A binder for this site on the SMc04008-like domain-containing protein had to deal with mixed chemistry. Methionine, isoleucine and phenylalanine side chains offered a nonpolar surface, while arginines, lysines, carboxylates and the backbone of the C-terminal tail lay close by. Covering nonpolar groups is generally favorable, but taking water away from polar ones costs energy unless they gain new partners.

The target sequence was: MNEHINPTTDAKDKTEWEAAAFRRLVAHLQERTDVQNIDMMNLTGFCRNCLSRWYREAAEERGTKLSDHDARVAIYGMPYDEWKKRHQSEATPTQQEQFKTAIKQHD

The starting design, a helical minibinder of 80 residues, was: SRRRRRRLKREIQELSPEEKEQLFRFLQENGFSAAIAEAALEGGIWGAQNYADQFGEEDFDSETARRMERLLEEFFRRLQ

Backbone model:
Amino acid sequence: MNEHINPTTDAKDKTEWEAAAFRRLVAHLQERTDVQNIDMMNLTGFCRNCLSRWYREAAEERGTKLSDHDARVAIYGMPYDEWKKRHQSEATPTQQEQFKTAIKQHD
Amino acid sequence: SRRRRRRLKREIQELSPEEKEQLFRFLQENGFSAAIAEAALEGGIWGAQNYADQFGEEDFDSETARRMERLLEEFFRRLQ
Repeated sequence: MNEHINPTTDAKDKTEWEAAAFRRLVAHLQERTDVQNIDMMNLTGFCRNCLSRWYREAAEERGTKLSDHDARVAIYGMPYDEWKKRHQSEATPTQQEQFKTAIKQHD
Repeated sequence: SRRRRRRLKREIQELSPEEKEQLFRFLQENGFSAAIAEAALEGGIWGAQNYADQFGEEDFDSETARRMERLLEEFFRRLQ
């Protein structure tokens, strides 16, 4: 058990911690099918689809070509078209108006 | 790259109303729907991607995003 983190020695441990935390985040979002992507976007500036794009980009940076479809399956636990059918609700006018502000302000 | 896409978003936001109308038409001429083109004017490529994810009838995949990036660079090059 380390009481102090050594940046050089702990680089691999830090990567493993980040990966474990990410897997927990993904599992949590898969369980929370009641939380809409548009609400995540409007509140935080990202959603499940953003995570899939970041995941795909990380793979490409390391030389692995990953399709958008497969990246979405990694985040959603199923094809995105299926997730939309099962869980995504139609955005309200209020959510749509907030979304216009969100895409203007965040990137 | 993310840095390039953020720069392009800022450049779009600085366009005059007439130049924004020119960009809107340019994107449509290059195959983007009015809705996607409008989202791009509001939020750049990031805006277009997230609009398509949330509301779009078409997939706005990574290849489409790279194509829009190249088209935006072309537009700004011609505007000089």

All structures here were computed, and each change in binding was a prediction model's assessment of the interface, not a measurement. Each round applied substitutions to the incumbent, the best design up to that point.

Round 1 tried K9->L + W46->E + N50->Y, and the variant ranked far worse. In the starting binder, K9 on helix 1 hydrogen-bonded to the backbone of target I103, K104 and H106. On helix 4, W46 lay against target M41, I103, H106 and D107, while N50 touched target M41 and F99 and hydrogen-bonded to R53. The variant could not be placed reliably on the target, so its contacts could not be read and no single substitution could be blamed.

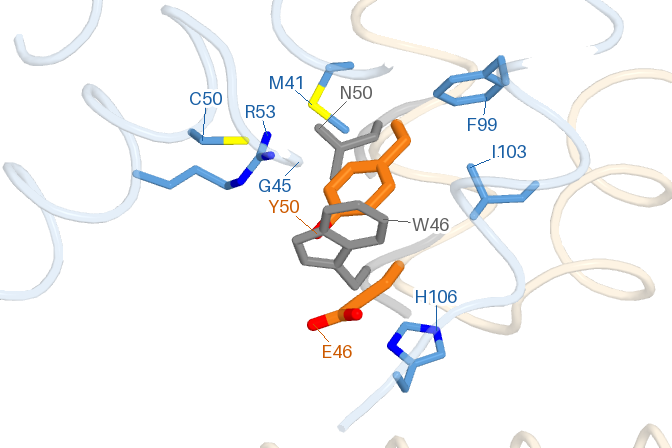
Binder N50->Y and W46->E are shown near target M41, R53, F99, I103 and H106, with old side chains in gray, new ones in orange and target residues in blue. The close-ups each come from a single predicted structure, whose polar contacts are dashed; the text counts only contacts that most of the models share.

In round 2, Q49->E on helix 4 was predicted to be tolerated, with binding about unchanged. The glutamine had rested against target R53, and the glutamate kept that contact while adding a salt bridge. The attraction may only have repaid the cost of stripping water from the charges. The starting design remained the incumbent.

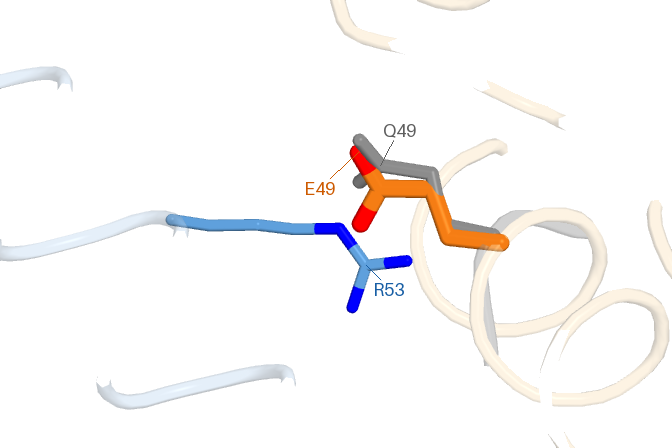
Binder Q49->E is shown beside target R53.

Round 3 combined Q49->E + N50->Y, and computed binding stayed about level. Binder E49 again paired with target R53. The tyrosine extended the packing at position 50 to target C50 and I103, and hydrogen-bonded to the backbone of D107 in place of R53. Meanwhile, binder K9 and Q13 lost their bonds to the backbone of target I103 and K104, respectively. Gains and losses plausibly canceled, and neither substitution was kept.

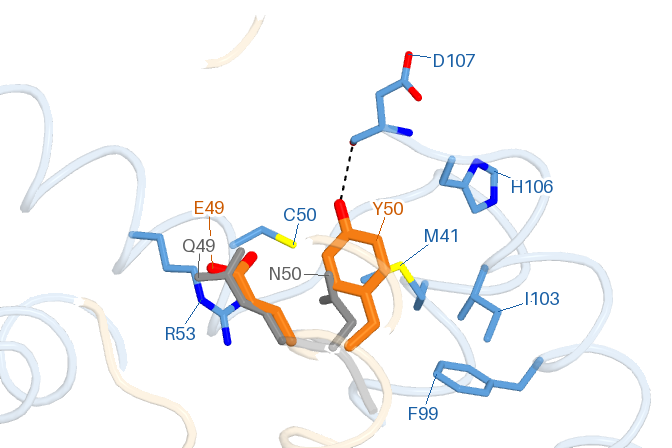
Binder Q49->E and N50->Y are shown with target M41, C50, R53, F99, I103 and D107.

With R66->Q on helix 5, the design in round 4 ranked about the same as the incumbent. Binder R66 had sat near the like charge of target R56, whereas the glutamine made no lasting contact. Any repulsion relieved was apparently minor, and the substitution was not carried forward.

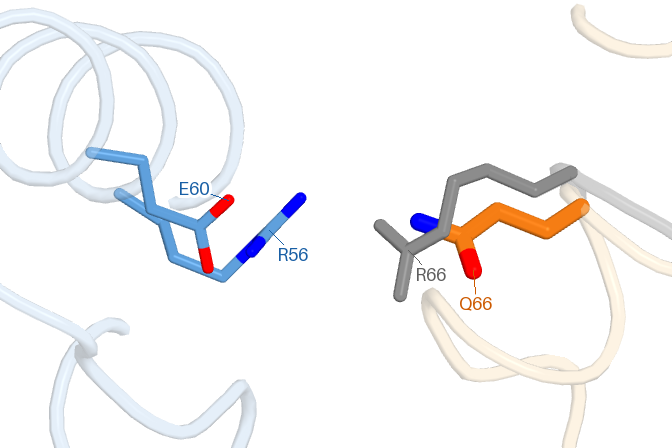
Binder R66->Q is shown near target R56 and E60.

Round 5 introduced R2->N + W46->T + D53->Y, which was predicted to weaken binding. Binder position 2 lost its hydrogen bond to the backbone of target D107, and the small T46 reached only D107 of the surface that tryptophan had covered. On helix 4, Y53 preserved the contacts with target N49 and Y80 but could not replace the aspartate's salt bridges to target R53 and R72. Lost packing and lost charge pairing were both plausible causes, and the set was discarded.

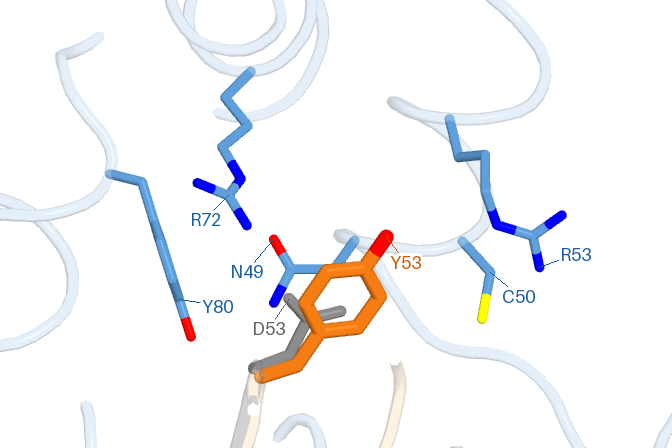
Binder D53->Y is shown among target N49, C50, R53, R72 and Y80.

In round 6, E42->I + D59->P was predicted to strengthen binding. On helix 3, binder E42 had touched target I103, and the isoleucine lay against both I103 and K104. A branched hydrocarbon could suit that isoleucine and the aliphatic stem of the lysine. In the loop after helix 4, proline gave up the salt bridge from binder D59 to target R72 and made no stable contact, though it may have stiffened the loop. Their contributions could not be separated, and both passed into the new incumbent.

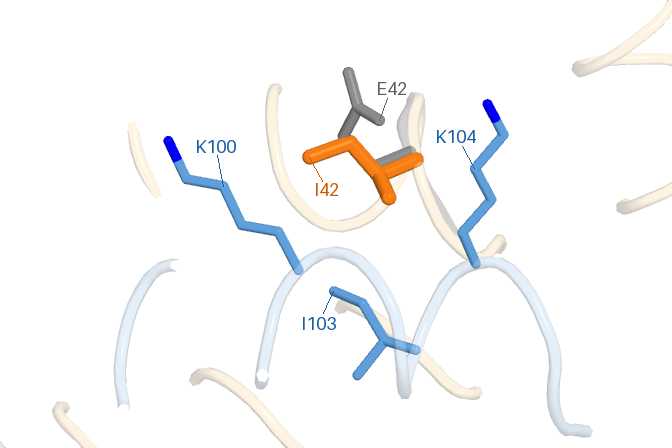
Binder E42->I is shown beside target K100, I103 and K104.

Round 7 made Q13->N + E38->R, and computed binding went down. Binder Q13 on helix 1 had hydrogen-bonded to the backbone of target K104, which asparagine, one methylene shorter, no longer did. Binder E38 on helix 3 had only grazed target K100, and the arginine found no steady partner. The shorter reach was a reasonable explanation, although the charge reversal near a lysine could also have mattered. Neither was retained.

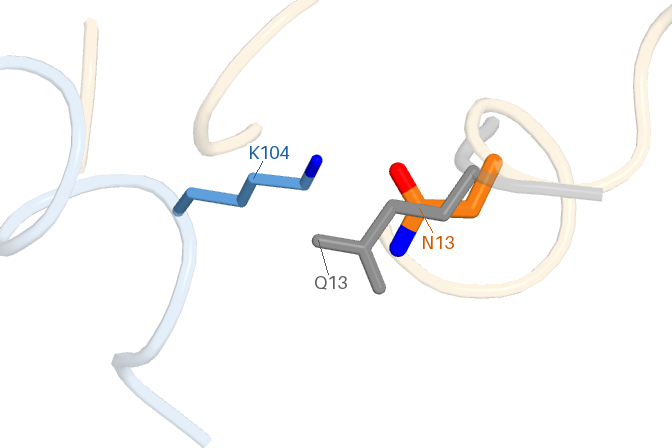
Binder Q13->N is shown next to target K104.

The pair R6->N + W46->A, in round 8, was predicted to be damaging. Binder N6 on helix 1 still touched target D107 but lacked the arginine's salt bridge. In this incumbent, W46 packed against target C50, I103, H106 and D107 and hydrogen-bonded to the H106 backbone, and alanine kept none of that. Both substitutions removed interactions with the target's tail, so either could have been responsible, and the incumbent stood.

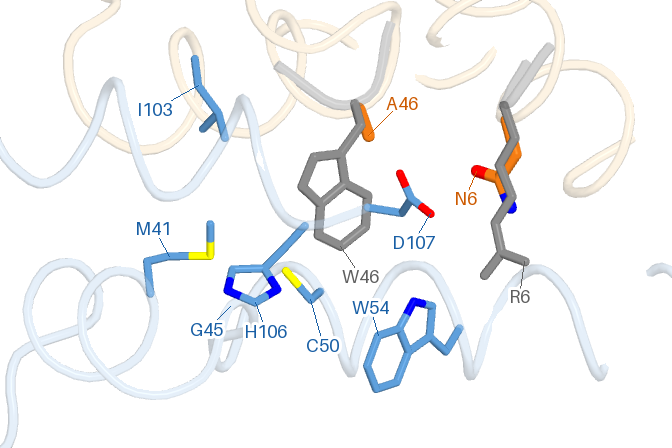
Binder R6->N and W46->A are shown with target M41, C50, I103, H106 and D107.

Round 9 tested N50->F alone, and it ranked worse. The ring kept the contacts with target M41 and F99 and added C50, I103 and H106. However, the hydrogen bond to target R53 disappeared, as did the salt bridge between binder R6 and target D107. Since the tyrosine tolerated in round 3 had made a hydrogen bond, this suggested that position 50 benefited from a polar group as well as packing. The asparagine stayed.

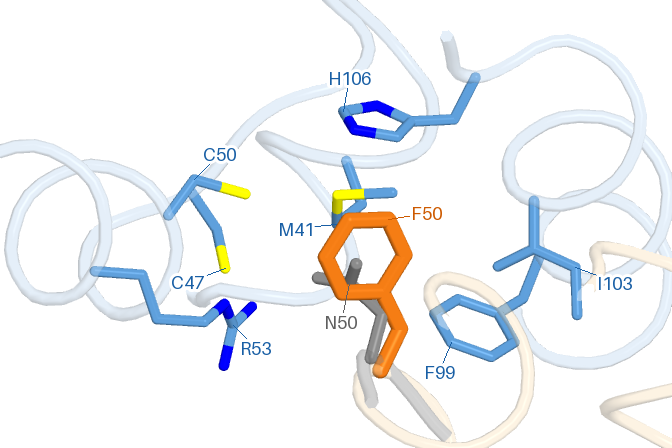
Binder N50->F is shown among target M41, C50, R53, F99, I103 and H106.

In round 10, F55->Y on helix 4 sent computed binding sharply down. The phenylalanine had nestled against target I38, A91, Q96 and F99, and the tyrosine retained all but I38. Its hydroxyl may have been hard to accommodate on this largely nonpolar patch, though the modest change in contacts did not fully explain so large a drop. Binder F55 was kept.

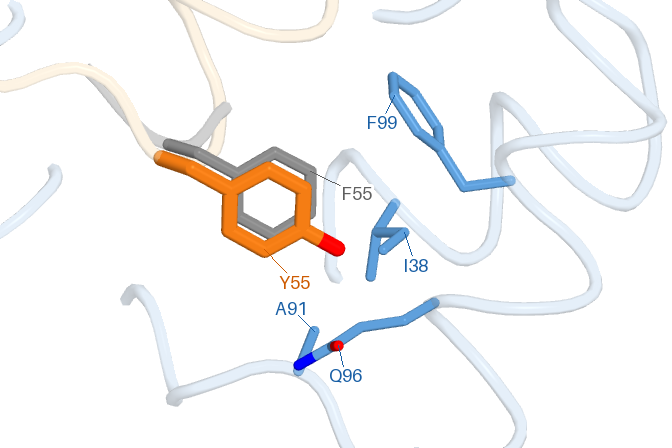
Binder F55->Y is shown with target I38, A91, Q96 and F99.

Round 11 brought K9->Y + N50->S + Q54->M, a set predicted to weaken binding. Binder Y9 bonded to the backbone of target Q105 in place of the lysine's bonds to I103, K104 and H106, and binder Q13 also let go of target K104. The serine kept target F99 but lost M41 and R53. On helix 4, the methionine widened the packing at position 54 from target I38 to N37 and F99 as well. That added surface seemingly failed to offset the losses, and the set was dropped.

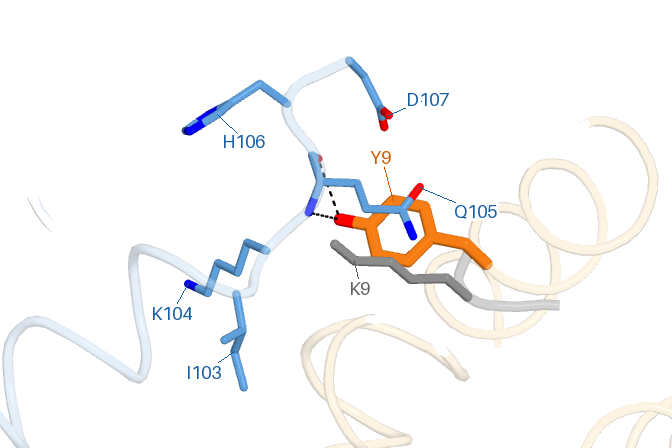
Binder K9->Y is shown along target I103, K104, Q105, H106 and D107.

With R2->K + R6->P + N50->I, the round 12 variant ranked far worse. Binder R2, which paired with target E57 in this incumbent, became a lysine with no regular contact, and P6 lost the salt bridge to target D107. Proline also lacks a backbone NH and may have disturbed helix 1. Binder I50 met target M41, F99 and I103 but offered no hydrogen bond. The decline could not be assigned to any one substitution, and none was kept.

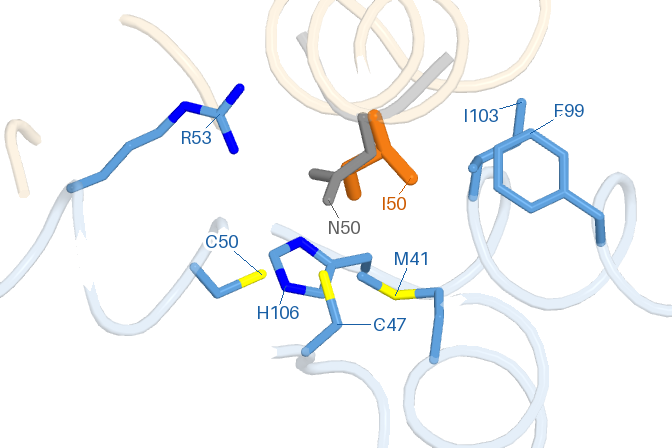
Binder N50->I is shown near target M41, C50, R53, F99 and I103.

In round 13, W46->R was predicted to be advantageous. The tryptophan's broad packing and its bond to the backbone of target H106 gave way to an arginine that lay against D107 and hydrogen-bonded to its backbone. The binder also shifted on the target. Binder D53 gained a backbone hydrogen bond to target N49 and contact with C50 while losing R72 and Y80, binder Q54 reached target N37, and binder N50 lost its bond to target R53. A long, positive hydrogen-bond donor plausibly suited the acidic end of the tail, although the benefit may have come partly from the new seating. This variant became the incumbent.

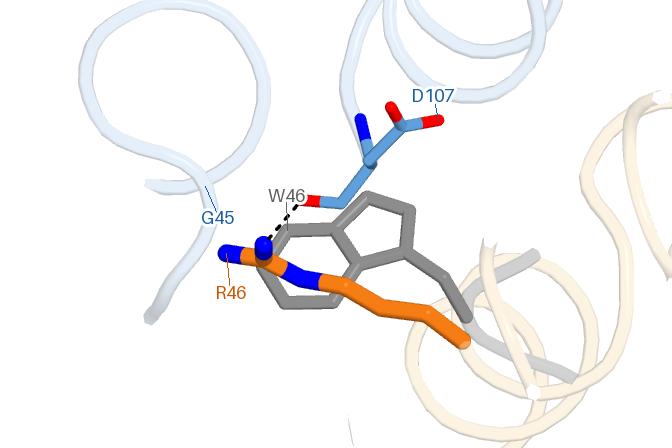
Binder W46->R is shown near target G45 and D107, with the old binder superposed on the new pose.

Round 14 applied R5->Y + E14->A + F60->L, and computed binding fell steeply. Binder positions 5 and 14 on helix 1 had no persistent target contact before or after, and loop residue F60 had merely brushed target R53, a contact the leucine lacked. Yet the binder moved. Its R46 left the backbone of target D107 to pair with E57, close to the like charge of target R53, and its D53 lost the newly gained interactions with target N49 and C50. The effect seemed indirect, perhaps acting through the binder's own conformation, and the incumbent was unchanged.

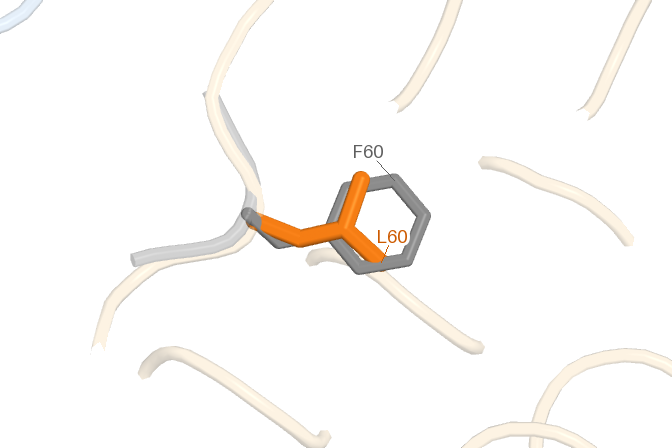
Binder F60->L is shown with the old binder superposed on the new pose and no target residue near enough to draw.

In round 15, N50->Q + E58->I + F60->L ranked better. The glutamine kept the asparagine's contacts with target M41 and F99, reached I103 and hydrogen-bonded to the backbone of G45. In the binder loop, position 58 had no steady contact as either residue, and L60 only skimmed target R53, as F60 had. Extra reach with a retained amide made Q50 the most visible explanation, but no variant isolated it. All three were carried forward, and the result indicated that F60->L was not harmful in every setting.

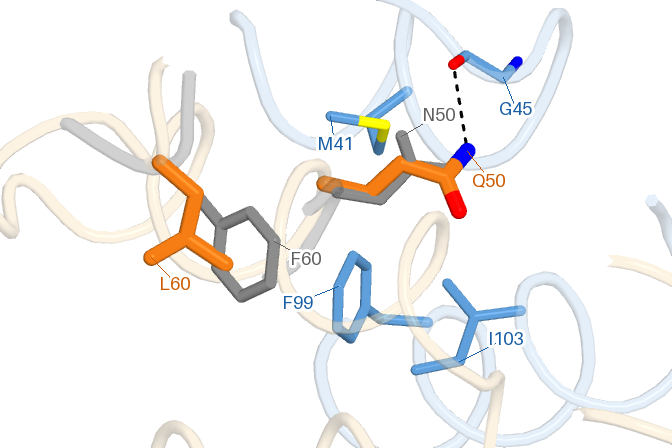
Binder N50->Q and F60->L are shown with target M41, G45, F99 and I103.

Round 16 paired D53->S + P59->F, which was predicted to weaken binding greatly. The serine kept the backbone hydrogen bond to target N49 but lost the aspartate's packing and its salt bridge with target R53. Binder P59 by now rested on target R53 and D68, and the phenylalanine spread further, onto N49, S52, R56 and R72. As in round 5, removing the binder's D53 accompanied a decline, though pushing an aromatic ring into so polar a patch could also have been costly. Both substitutions were rejected.

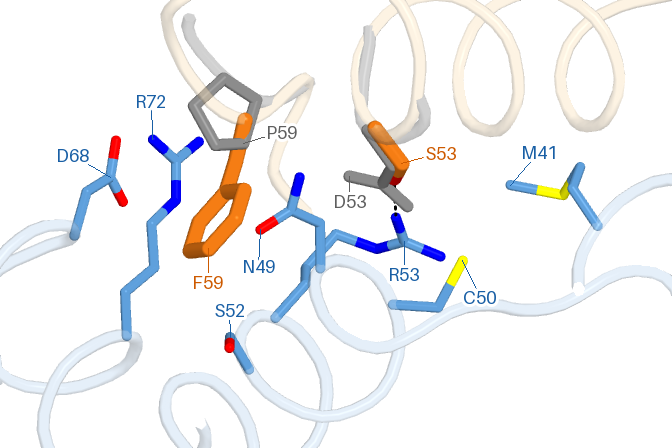
Binder D53->S and P59->F are shown among target N49, C50, S52, R53, D68 and R72.

In round 17, L60->D was predicted to be severely damaging. The leucine had made only glancing contact with target R53, whereas the aspartate placed a negative charge near target D68. Binder D53 also stopped packing against target R53, and binder Q54 lost target N37 and its bond to the I38 backbone, while gaining F99. Repulsion at the loop, or the loss of a nonpolar residue supporting it, may have unsettled helix 4. The leucine stayed.

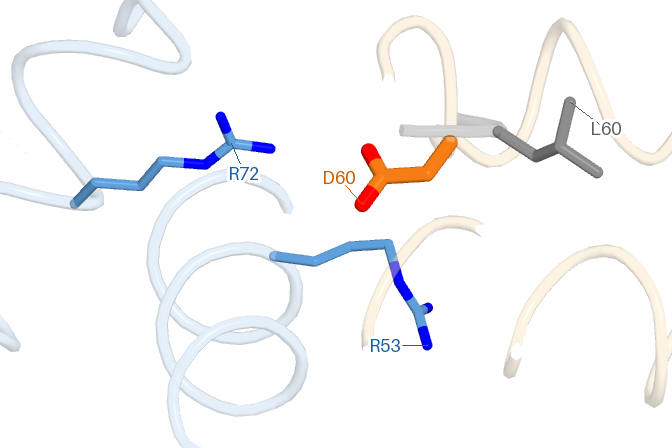
Binder L60->D is shown near target R53 and R72.

The best design overall was the incumbent from round 15, which carried E42->I + W46->R + N50->Q + E58->I + D59->P + F60->L. It ranked far better than the starting design, and its interface was predicted with confidence.

Its sequence was: SRRRRRRLKREIQELSPEEKEQLFRFLQENGFSAAIAEAALIGGIRGAQQYADQFGEIPLDSETARRMERLLEEFFRRLQ

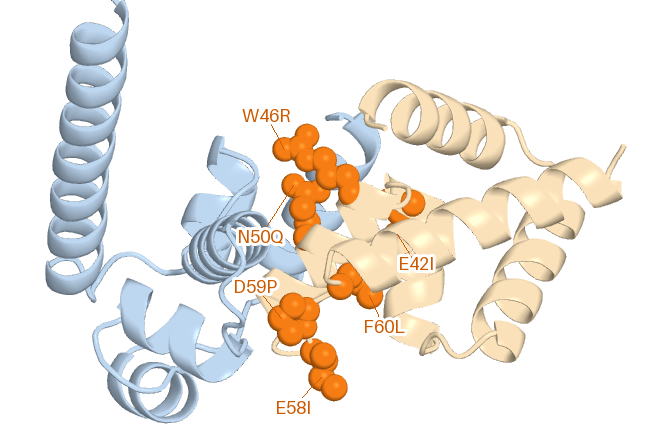
The whole final complex is shown with the target in pale blue, the binder in pale orange and the side chains that differ from the start as orange spheres.

Taken together, the predictions favored a binder that held the target's C-terminal stretch, I103 to D107, with long hydrogen-bond donors: arginine at binder positions 6 and 46, lysine at 9 and glutamine at 13. Of these, only R46 was tested alone. The nonpolar surface was best served by binder I42 against target I103 and K104, and by binder Y51 and F55 against target F99. At binder position 50, the favored design had a glutamine that combined packing on target M41, F99 and I103 with a backbone hydrogen bond. Binder Q54 played a similar dual role at target I38, binder D53 supplied a carboxylate for target R53, and the following loop was uncharged at positions 58 to 60.

The predictions argued most directly against tyrosine at binder position 55, phenylalanine at 50 and aspartate at 60, near target D68. With less certainty, because the substitutions came in groups, they also disfavored shortening the donors that reached the tail, putting proline in helix 1 and giving up the carboxylate at 53. Added packing or an extra salt bridge did not reliably raise computed binding, and larger side chains were a poor trade when existing polar interactions were lost along the way.